A patch of loops rich in aromatic side chains poses an awkward problem for a binder. Flat rings need close-fitting partners, while the hydroxyls, arginines and exposed backbone among them need hydrogen bonds or access to water. The beta subunit of a C-deglycosylation enzyme from Bacillaceae presents such a site.

Target sequence: MFEQYLVCEDGFRNVVEDGKAVGFEVKLRIPYYRGIALSLINSIDLEINDQSYAHDDMIFSVETGSFPYHELSTVINNRWEFGEKATLFVKKPGGLEAGMHKVHAVVNLRISYLPWPNIGDDTKHISLEEDRIIA

The starting design is a 90-residue minibinder that meets the site with three strands and nearby loops.

Starting sequence: GRLYLDVVELKNGSYVFIEYEEGEEVDKENISQVVLAVVDKDGDPVPIPPDDDPDEPITYTFEQLEQLLAKIGITVEEAIEDIREFLRNR

Here is the predicted structure of the unmutated complex.
């Protein structure tokens, strides 16, 4: 896998709804030179400063749609395309503190013509950007 | 043989995504099979030119790769040299 491509250094921010941080988001690019259907994502794991976040709190968004993590395995008609900055939103009341964070993401993908699961593992040190306000 | 996937930064700040066997030497005869993608300075893939028959696995002809590299101002010879330098320094 092209692991250094996974975690994007831009778009790391808290998400604010009705004046309250409801969580944060990070941008991920598929660490491969081809896109896949979302159903071929075996797992996405995220740590911020070595703290893991639950899959039940995650929403994964591509250009063509947004899906709670647990729905990804059924999504055959939407894709995570090469070069696309998908959004991983994590529900976390209050969001993250300002400043520098260690962002560690691991994706496990099924590449249909490869016999083994493919793993992309990337760590970046990123400062939070301005909040995204959604209402 | 064992295959490796790597990202090589080119001298102009763009990138190539490569797949290669351990000990593989890169030259004009095989670079179109080694390079899987060309990525610009902003991390965006460089589009493949239109092709009337794109049903093969994602590999390039020599001419297709030359055209992709030309879009970022890199010759095939320059890409070979940068890839060889990367492989020497692993």
């Amino acid at each position: 896998m092209f692991e250094q491509y996974l975690v994007c250094e831009d778009g790391f921010r808290n998400v604010v709804e009705d004046g309250k941080a409801v969580g944060f988001e990070v941008k991920l690019r598929i660490p491969y030179y081809r896109g896949i259907a979302l159903s071929l994502i075996n797992s996405i794991d995220l740590e911020i400063n070595d703290q893991s976040y639950a899959h039940d709190d995650m929403i994964f968004s591509v250009e063509t749609g947004s899906f709670p993590y647990h729905e990804l395995s059924t999504v055959i008609n939407n894709r995570w395309e090469f070069g696309e900055k998908a959004t991983l939103f994590v529900k976390k009341p209050g969001g993250l503190e300002a400043g520098m964070h260690k962002v560690h993401a691991v994706v496990n993908l099924r590449i249909s013509y490869l016999p083994w699961p493919n793993i992309g593992d990337d760590t970046k040190h990123i400062s939070l950007e301005e909040d995204r306000i959604i209402a | 043989g064992r295959l490796y996937l790597d990202v090589v930064e080119l001298k102009n700040g763009s990138y190539v995504f490569i797949e290669y066997e351990e000990g593989e030497e890169v030259d004009k005869e095989n670079i179109s099979q080694v390079v899987l993608a060309v990525v610009d300075k902003d991390g965006d893939p460089v589009p493949i030119p239109p092709d009337d028959d794109p049903d093969e696995p994602i590999t390039y002809t020599f001419e297709q790769l030359e055209q992709l590299l030309a879009k970022i101002g890199i010759t095939v010879e320059e890409a070979i040299e940068d890839i060889r330098e990367f492989l020497r320094n692993r």

All structures and binding effects here are computed by a model, and none is measured. Each mutant is built from and compared with the current lead, the best design up to that point.

## Mutant 1: L36Y

Leu36, on the binder's third strand, packs against the target's Tyr33. With L36Y, predicted binding deteriorates sharply. The model finds no reliable bound arrangement, so there are no new contacts to inspect. Tyrosine could in principle stack on Tyr33, but its rigid, larger ring may not fit the space leucine occupies.

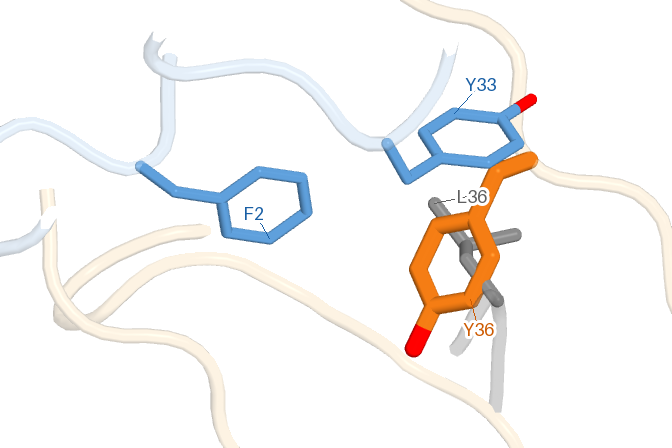
L36Y overlaid on the earlier design's pose near target Phe2 and Tyr33, with the old side chain gray, the new one orange and target residues blue. Throughout, dashed lines are the polar contacts of just the one model drawn; only those that persist from model to model count as bonds in the text.

## Mutant 2: G43N/I58T

Both positions lie in binder loops. The Gly43 backbone hydrogen-bonds to the target's Tyr5 and Arg29, while Ile58 rests on its Tyr33 and Arg34. The G43N/I58T mutant is predicted to be a much weaker binder, and it has no dependable pose. Asparagine might crowd the loop, and threonine offers less hydrophobic surface than isoleucine. Either could be responsible.

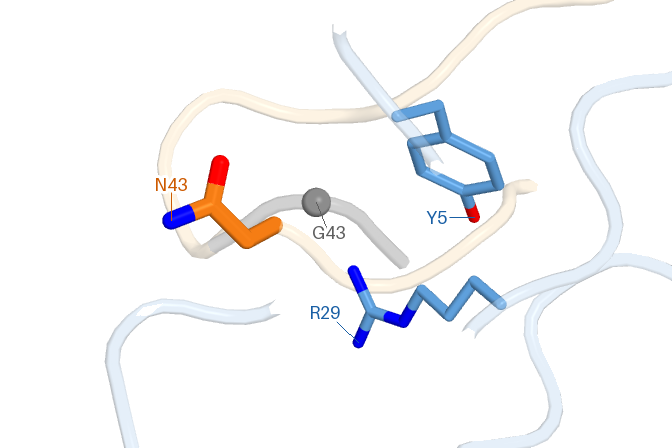
G43N overlaid on the earlier pose, with target Tyr5 and Arg29.

## Mutant 3: F17L/I18T

On the binder's second strand, Phe17 contacts the target's Phe2, Tyr5 and Phe82, whereas Ile18 only grazes Phe2. In silico, F17L/I18T looks like a major downgrade, and the complex becomes uncertain. Leucine may be unable to span three rings as phenylalanine does, although the accompanying threonine could also disturb the strand.

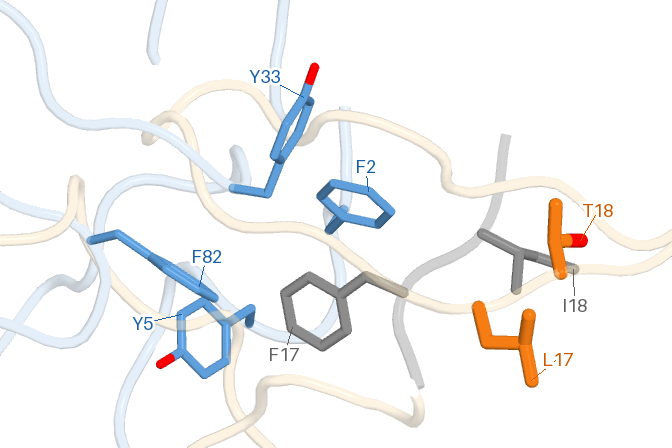
F17L/I18T overlaid on the earlier pose, with target Phe2, Tyr5, Tyr33 and Phe82.

## Mutant 4: F17Y

This mutation adds a single hydroxyl to the binder ring that sits among the target's Phe2, Tyr5 and Phe82. Predicted binding strength for F17Y is far lower than for the current lead, and no trustworthy pose emerges. The hydroxyl may clash or become buried without a hydrogen-bond partner. Aromatic character alone does not seem sufficient here.

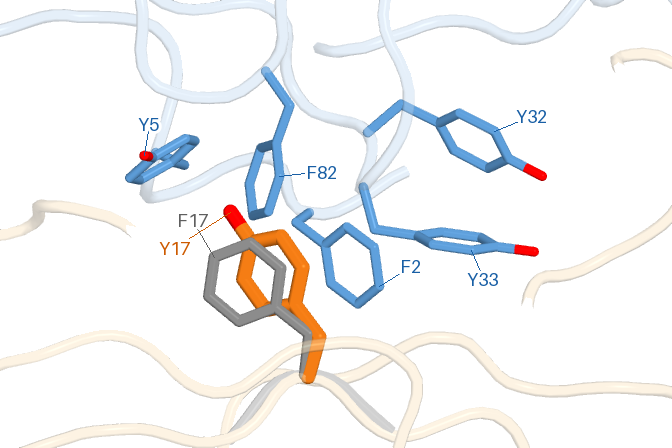
F17Y overlaid on the earlier pose, among target Phe2, Tyr5, Tyr32, Tyr33 and Phe82.

## Mutant 5: L36G

L36G removes the binder side chain that leans on the target's Tyr33. The mutant is expected to associate far less readily, and the model cannot place it with confidence. Glycine probably leaves a gap and loosens the strand. Together with L36Y, this suggests that the position needs a medium-sized hydrophobic group.

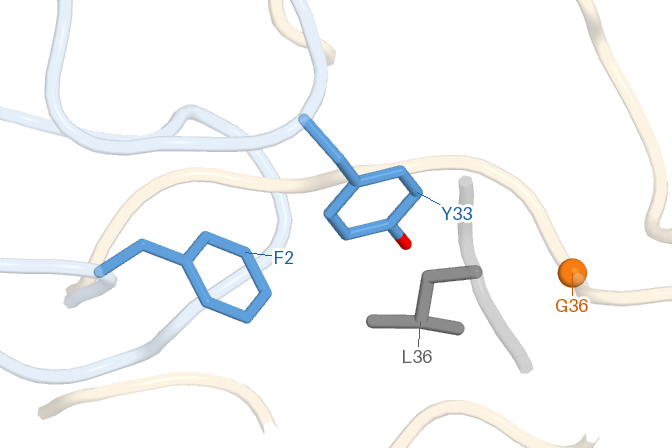
L36G overlaid on the earlier pose, beside target Phe2 and Tyr33.

## Mutant 6: I18F/P45N

The binder's Ile18 makes only marginal contact with the target's Phe2, and its loop residue Pro45 lies against the target's Phe82 and Gly83. With I18F/P45N, binding drops steeply, per the model, leaving no credible docked structure. Asparagine gives up proline's rigidity and nonpolar ring, while phenylalanine may crowd its neighbours within the binder. The pair does not reveal which matters more.

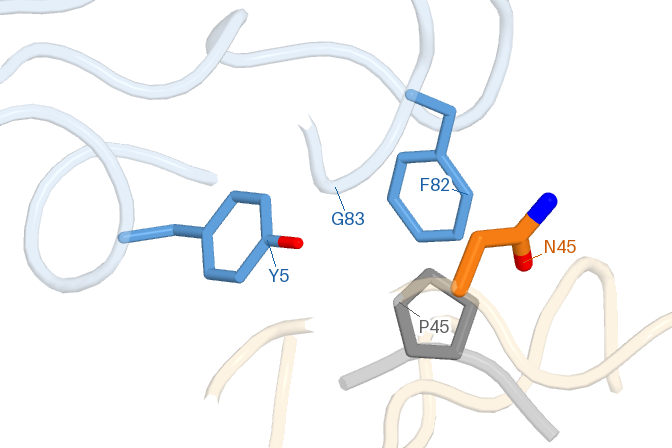
Close-up of P45N with target Tyr5, Phe82 and Gly83.

## Mutant 7: L5M

Leu5, on the binder's first strand, packs against the target's Met1 and Phe2. With L5M, predicted binding improves. Methionine keeps both contacts and also reaches the target's Tyr32. Its longer, unbranched chain probably threads further between the rings, and its polarizable sulfur suits aromatic neighbours. This mutant becomes the current lead.

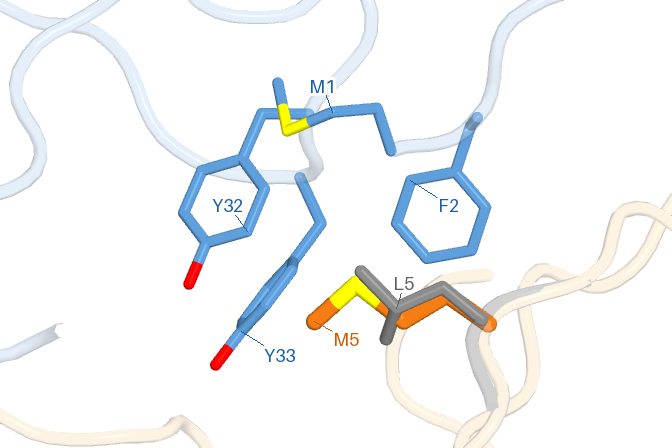
Close-up of L5M with target Met1, Phe2, Tyr32 and Tyr33.

## Mutant 8: A37K

Ala37, on the binder's third strand, sets its methyl group against the target's Phe82. The A37K mutant is computed to be a much weaker binder, with no convincing bound geometry. Lysine can interact favorably with rings, but a spot that fits a methyl probably lacks room for a long chain and water for its charge.

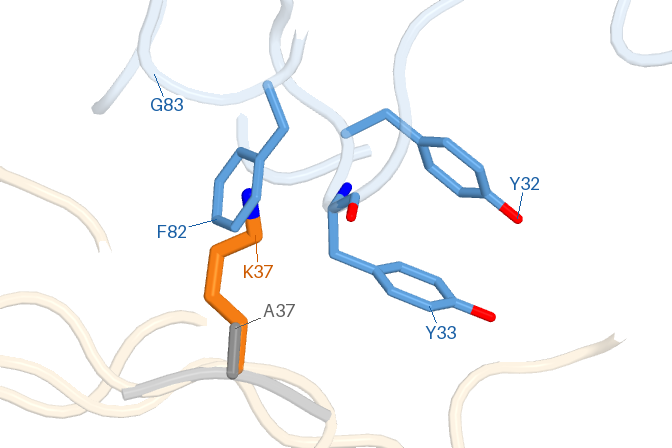
A37K overlaid on the earlier pose, with target Tyr32, Tyr33, Phe82 and Gly83.

## Mutant 9: I58G

In the current lead, the binder's Ile58 packs on the target's Tyr33. Checked in silico, I58G looks like a downgrade. Glycine makes no lasting contact with the target. Elsewhere, the binder's Phe17 picks up Tyr33, and its Asp44 loses a salt bridge to the target's Arg29. The lost hydrophobic cover is a likely cause, and it would also fit the earlier mutant containing I58T.

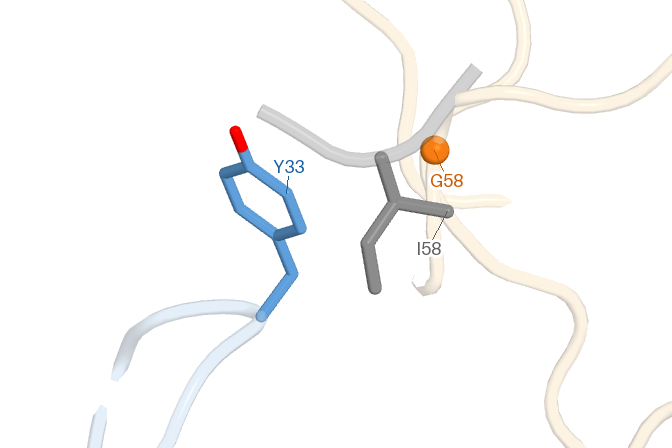
Close-up of I58G beside target Tyr33.

## Mutant 10: M5V

The binder's Met5 touches the target's Met1, Phe2 and Tyr32. Predicted binding strength for M5V is far below that of the current lead. Valine forms a backbone-to-backbone hydrogen bond with Met1 but packs only on Phe2, and the salt bridge from binder Asp44 to target Arg29 disappears. Reach seems to matter at this position, since the predictions favor methionine over leucine and penalize the shorter valine heavily.

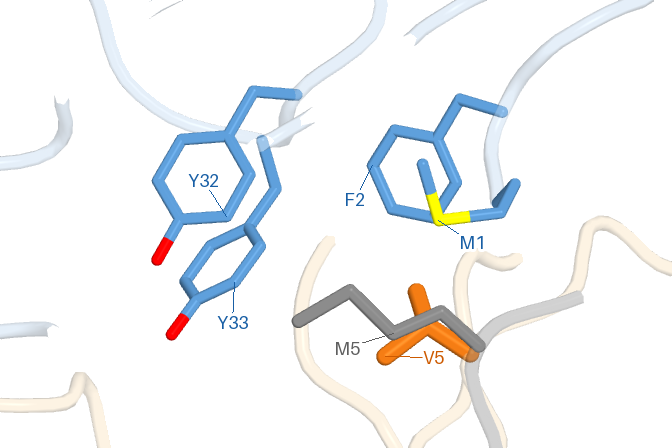
Close-up of M5V with target Met1, Phe2, Tyr32 and Tyr33.

## Mutant 11: D6T/D42M

The binder's Asp6, on the first strand, just brushes the target's Phe2, and its loop residue Asp42 is similarly marginal against the target's Arg29. The D6T/D42M mutant is predicted to associate far more readily than the current lead.

Thr6 hydrogen-bonds to the backbone of the target's Met1, while Met42 still scarcely meets Arg29. The binder's Met5 gains a backbone-to-backbone hydrogen bond with Met1 and packs on the target's Leu114, and its Val7 reaches the target's Gln4. Meanwhile, Arg29 loses its hydrogen bond to binder Gly43 and its salt bridge to binder Asp44.

Threonine suits a strand and may seat this one more closely against the target's N-terminal residues. However, the pair also removes two negative charges, and neither mutation is tested alone, so the credit cannot be divided. Both join L5M in the current lead.

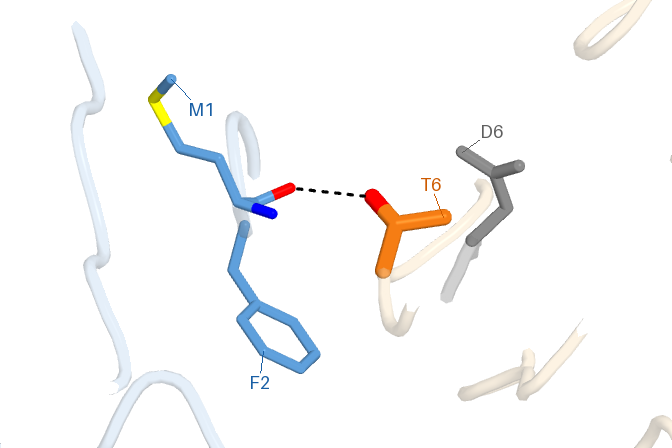
Close-up of D6T with target Met1 and Phe2.

## Mutant 12: P45M/P57S

The binder's Pro45 contacts the target's Phe82 and Gly83, while Pro57, also in a loop, lies at the fringe of the target's Tyr33 and Arg34. With P45M/P57S, modelled binding falls sharply and no firm pose remains. Methionine is hydrophobic, but neither replacement constrains the backbone as proline does. Added loop flexibility could explain both this result and I18F/P45N, though neither isolates position 45.

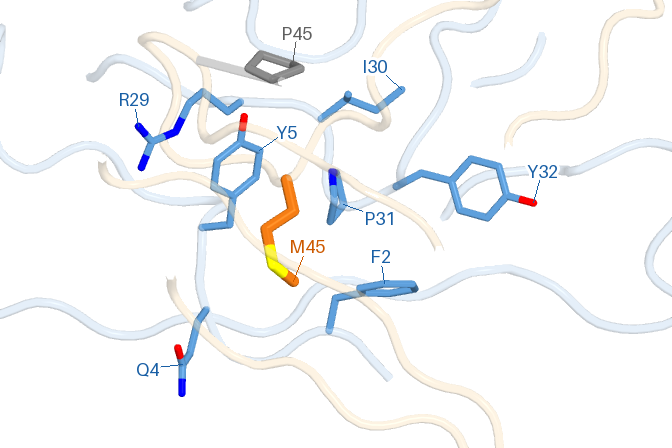
P45M overlaid on the earlier pose, with target residues including Phe2, Tyr5, Arg29 and Tyr32.

## Mutant 13: A37G

A37G deletes the binder methyl group that meets the target's Phe82. Predicted binding deteriorates. Glycine loses that packing and only skims the target's Tyr33. The binder's Ile58 gains contact with target Arg34, but the hydrogen bond from binder Glu9 to target Gln4 is lost, as is the packing of binder Asp55 on target Tyr113. Given the harsher result with lysine, this looks like a small space that alanine fills well.

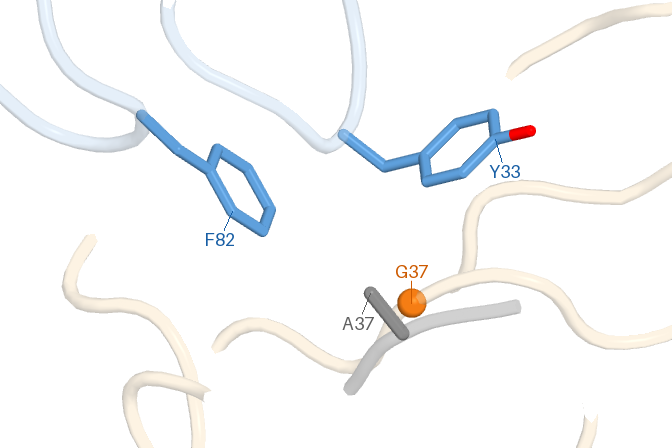
Close-up of A37G with target Tyr33 and Phe82.

## Mutant 14: E9K

Glu9, on the binder's first strand, hydrogen-bonds through its backbone to the target's Gln4. The E9K mutant is predicted to be a much weaker binder, and its placement on the target is unreliable. Lysine has the same backbone, so the contact does not explain the result. Charge reversal may upset local electrostatics or the binder's own fold.

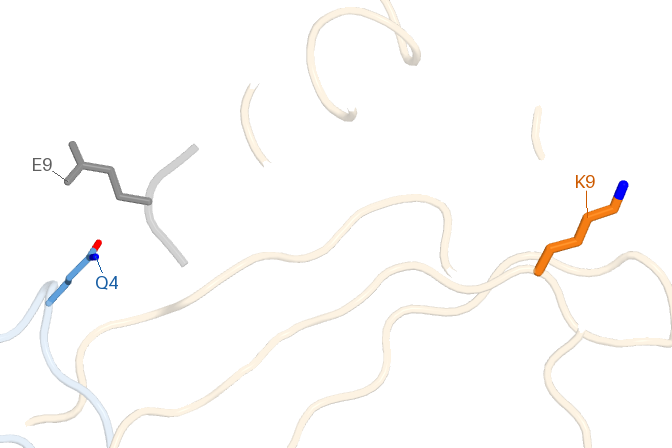
E9K overlaid on the earlier pose, beside target Gln4.

## Mutant 15: E9D/E56K

Both binder glutamates make backbone hydrogen bonds, Glu9 to the target's Gln4 and the loop residue Glu56 to its Arg34. In silico, E9D/E56K looks like a severe downgrade, without a well-defined complex. Aspartate keeps the charge but is shorter and less suited to strands, while lysine brings a positive charge near Arg34. Both explanations are plausible, and this mutant cannot separate them.

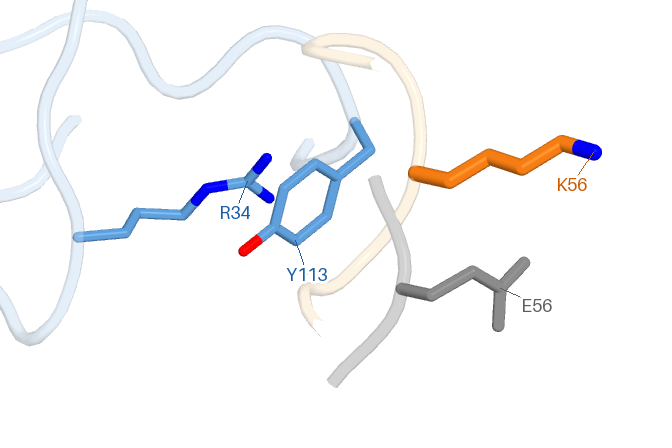
Close-up of E56K with target Arg34 and Tyr113.

## Mutant 16: Y15S

Tyr15, on the binder's second strand, packs against the target's Tyr5. Computed binding strength for Y15S is far lower than for the current lead. Serine holds no persistent target contact, and the binder shifts. Its Ile58 gains packing on target Arg34, but its Met5 and Thr6 lose their hydrogen bonds to target Met1, and Met5 leaves target Leu114. The tyrosine ring probably helps orient the whole sheet.

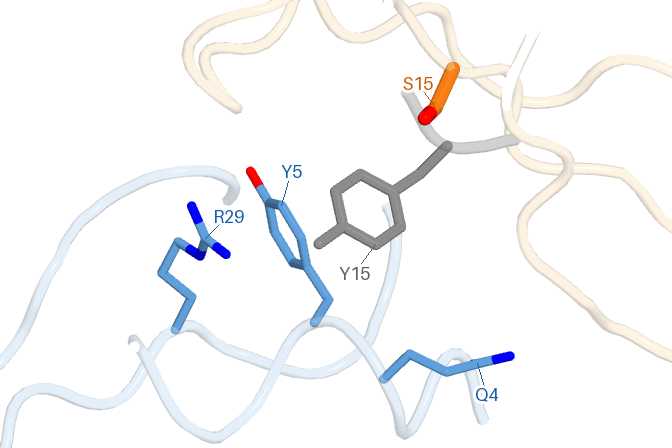
Close-up of Y15S with target Gln4, Tyr5 and Arg29.

## What the target wants

The best design overall is L5M/D6T/D42M, which has a confidently modelled interface and is predicted to bind far better than the starting design.

Final sequence: GRLYMTVVELKNGSYVFIEYEEGEEVDKENISQVVLAVVDKMGDPVPIPPDDDPDEPITYTFEQLEQLLAKIGITVEEAIEDIREFLRNR

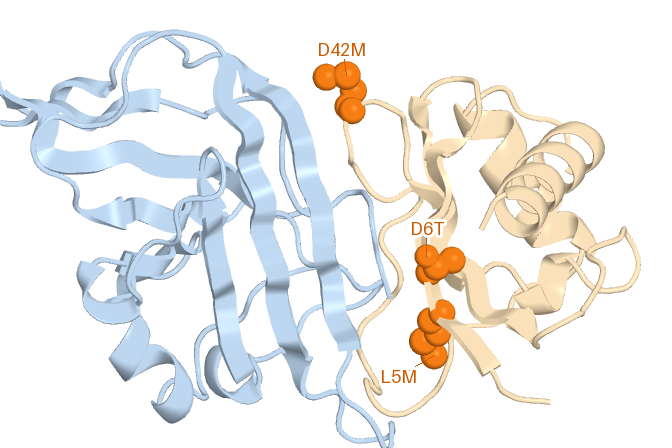
The final complex, with the target pale blue, the binder pale orange and the side chains changed by L5M/D6T/D42M as orange spheres.

The predictions favor closely fitted, mostly nonpolar side chains against the target's rings. At the center, the binder's Phe17 contacts the target's Phe2, Tyr5, Tyr32, Tyr33 and Phe82, and even an added hydroxyl is disfavored. Around it, the binder does best with a ring at position 15 against target Tyr5, medium-sized aliphatic groups at 36 and 58 against target Tyr33, and alanine at 37 against target Phe82. The binder's Val7, Val39 and Pro45 add further packing.

At the target's N-terminus, the model prefers a long, flexible methionine at binder position 5, reaching Phe2, Tyr32 and Leu114. Binder Met5 and Thr6 hydrogen-bond to the target's Met1 backbone, although the benefit of Thr6 is seen only together with Met42. Polar anchors complete the interface: the binder backbone at Glu9 meets target Gln4, at Gly43 target Tyr5, and at Pro54 and Glu56 target Arg34, while binder Asp55 bonds to target Ser112. The salt bridge to the target's Arg29 appears dispensable.

The predictions argue against shrinking the binder's side chains at 5, 15, 36, 37 or 58, adding bulk at 17, 36 or 37, and placing lysine at 9. They also suggest caution with Gly43, Glu56 and the loop prolines at 45 and 57, though that evidence comes only from paired mutations.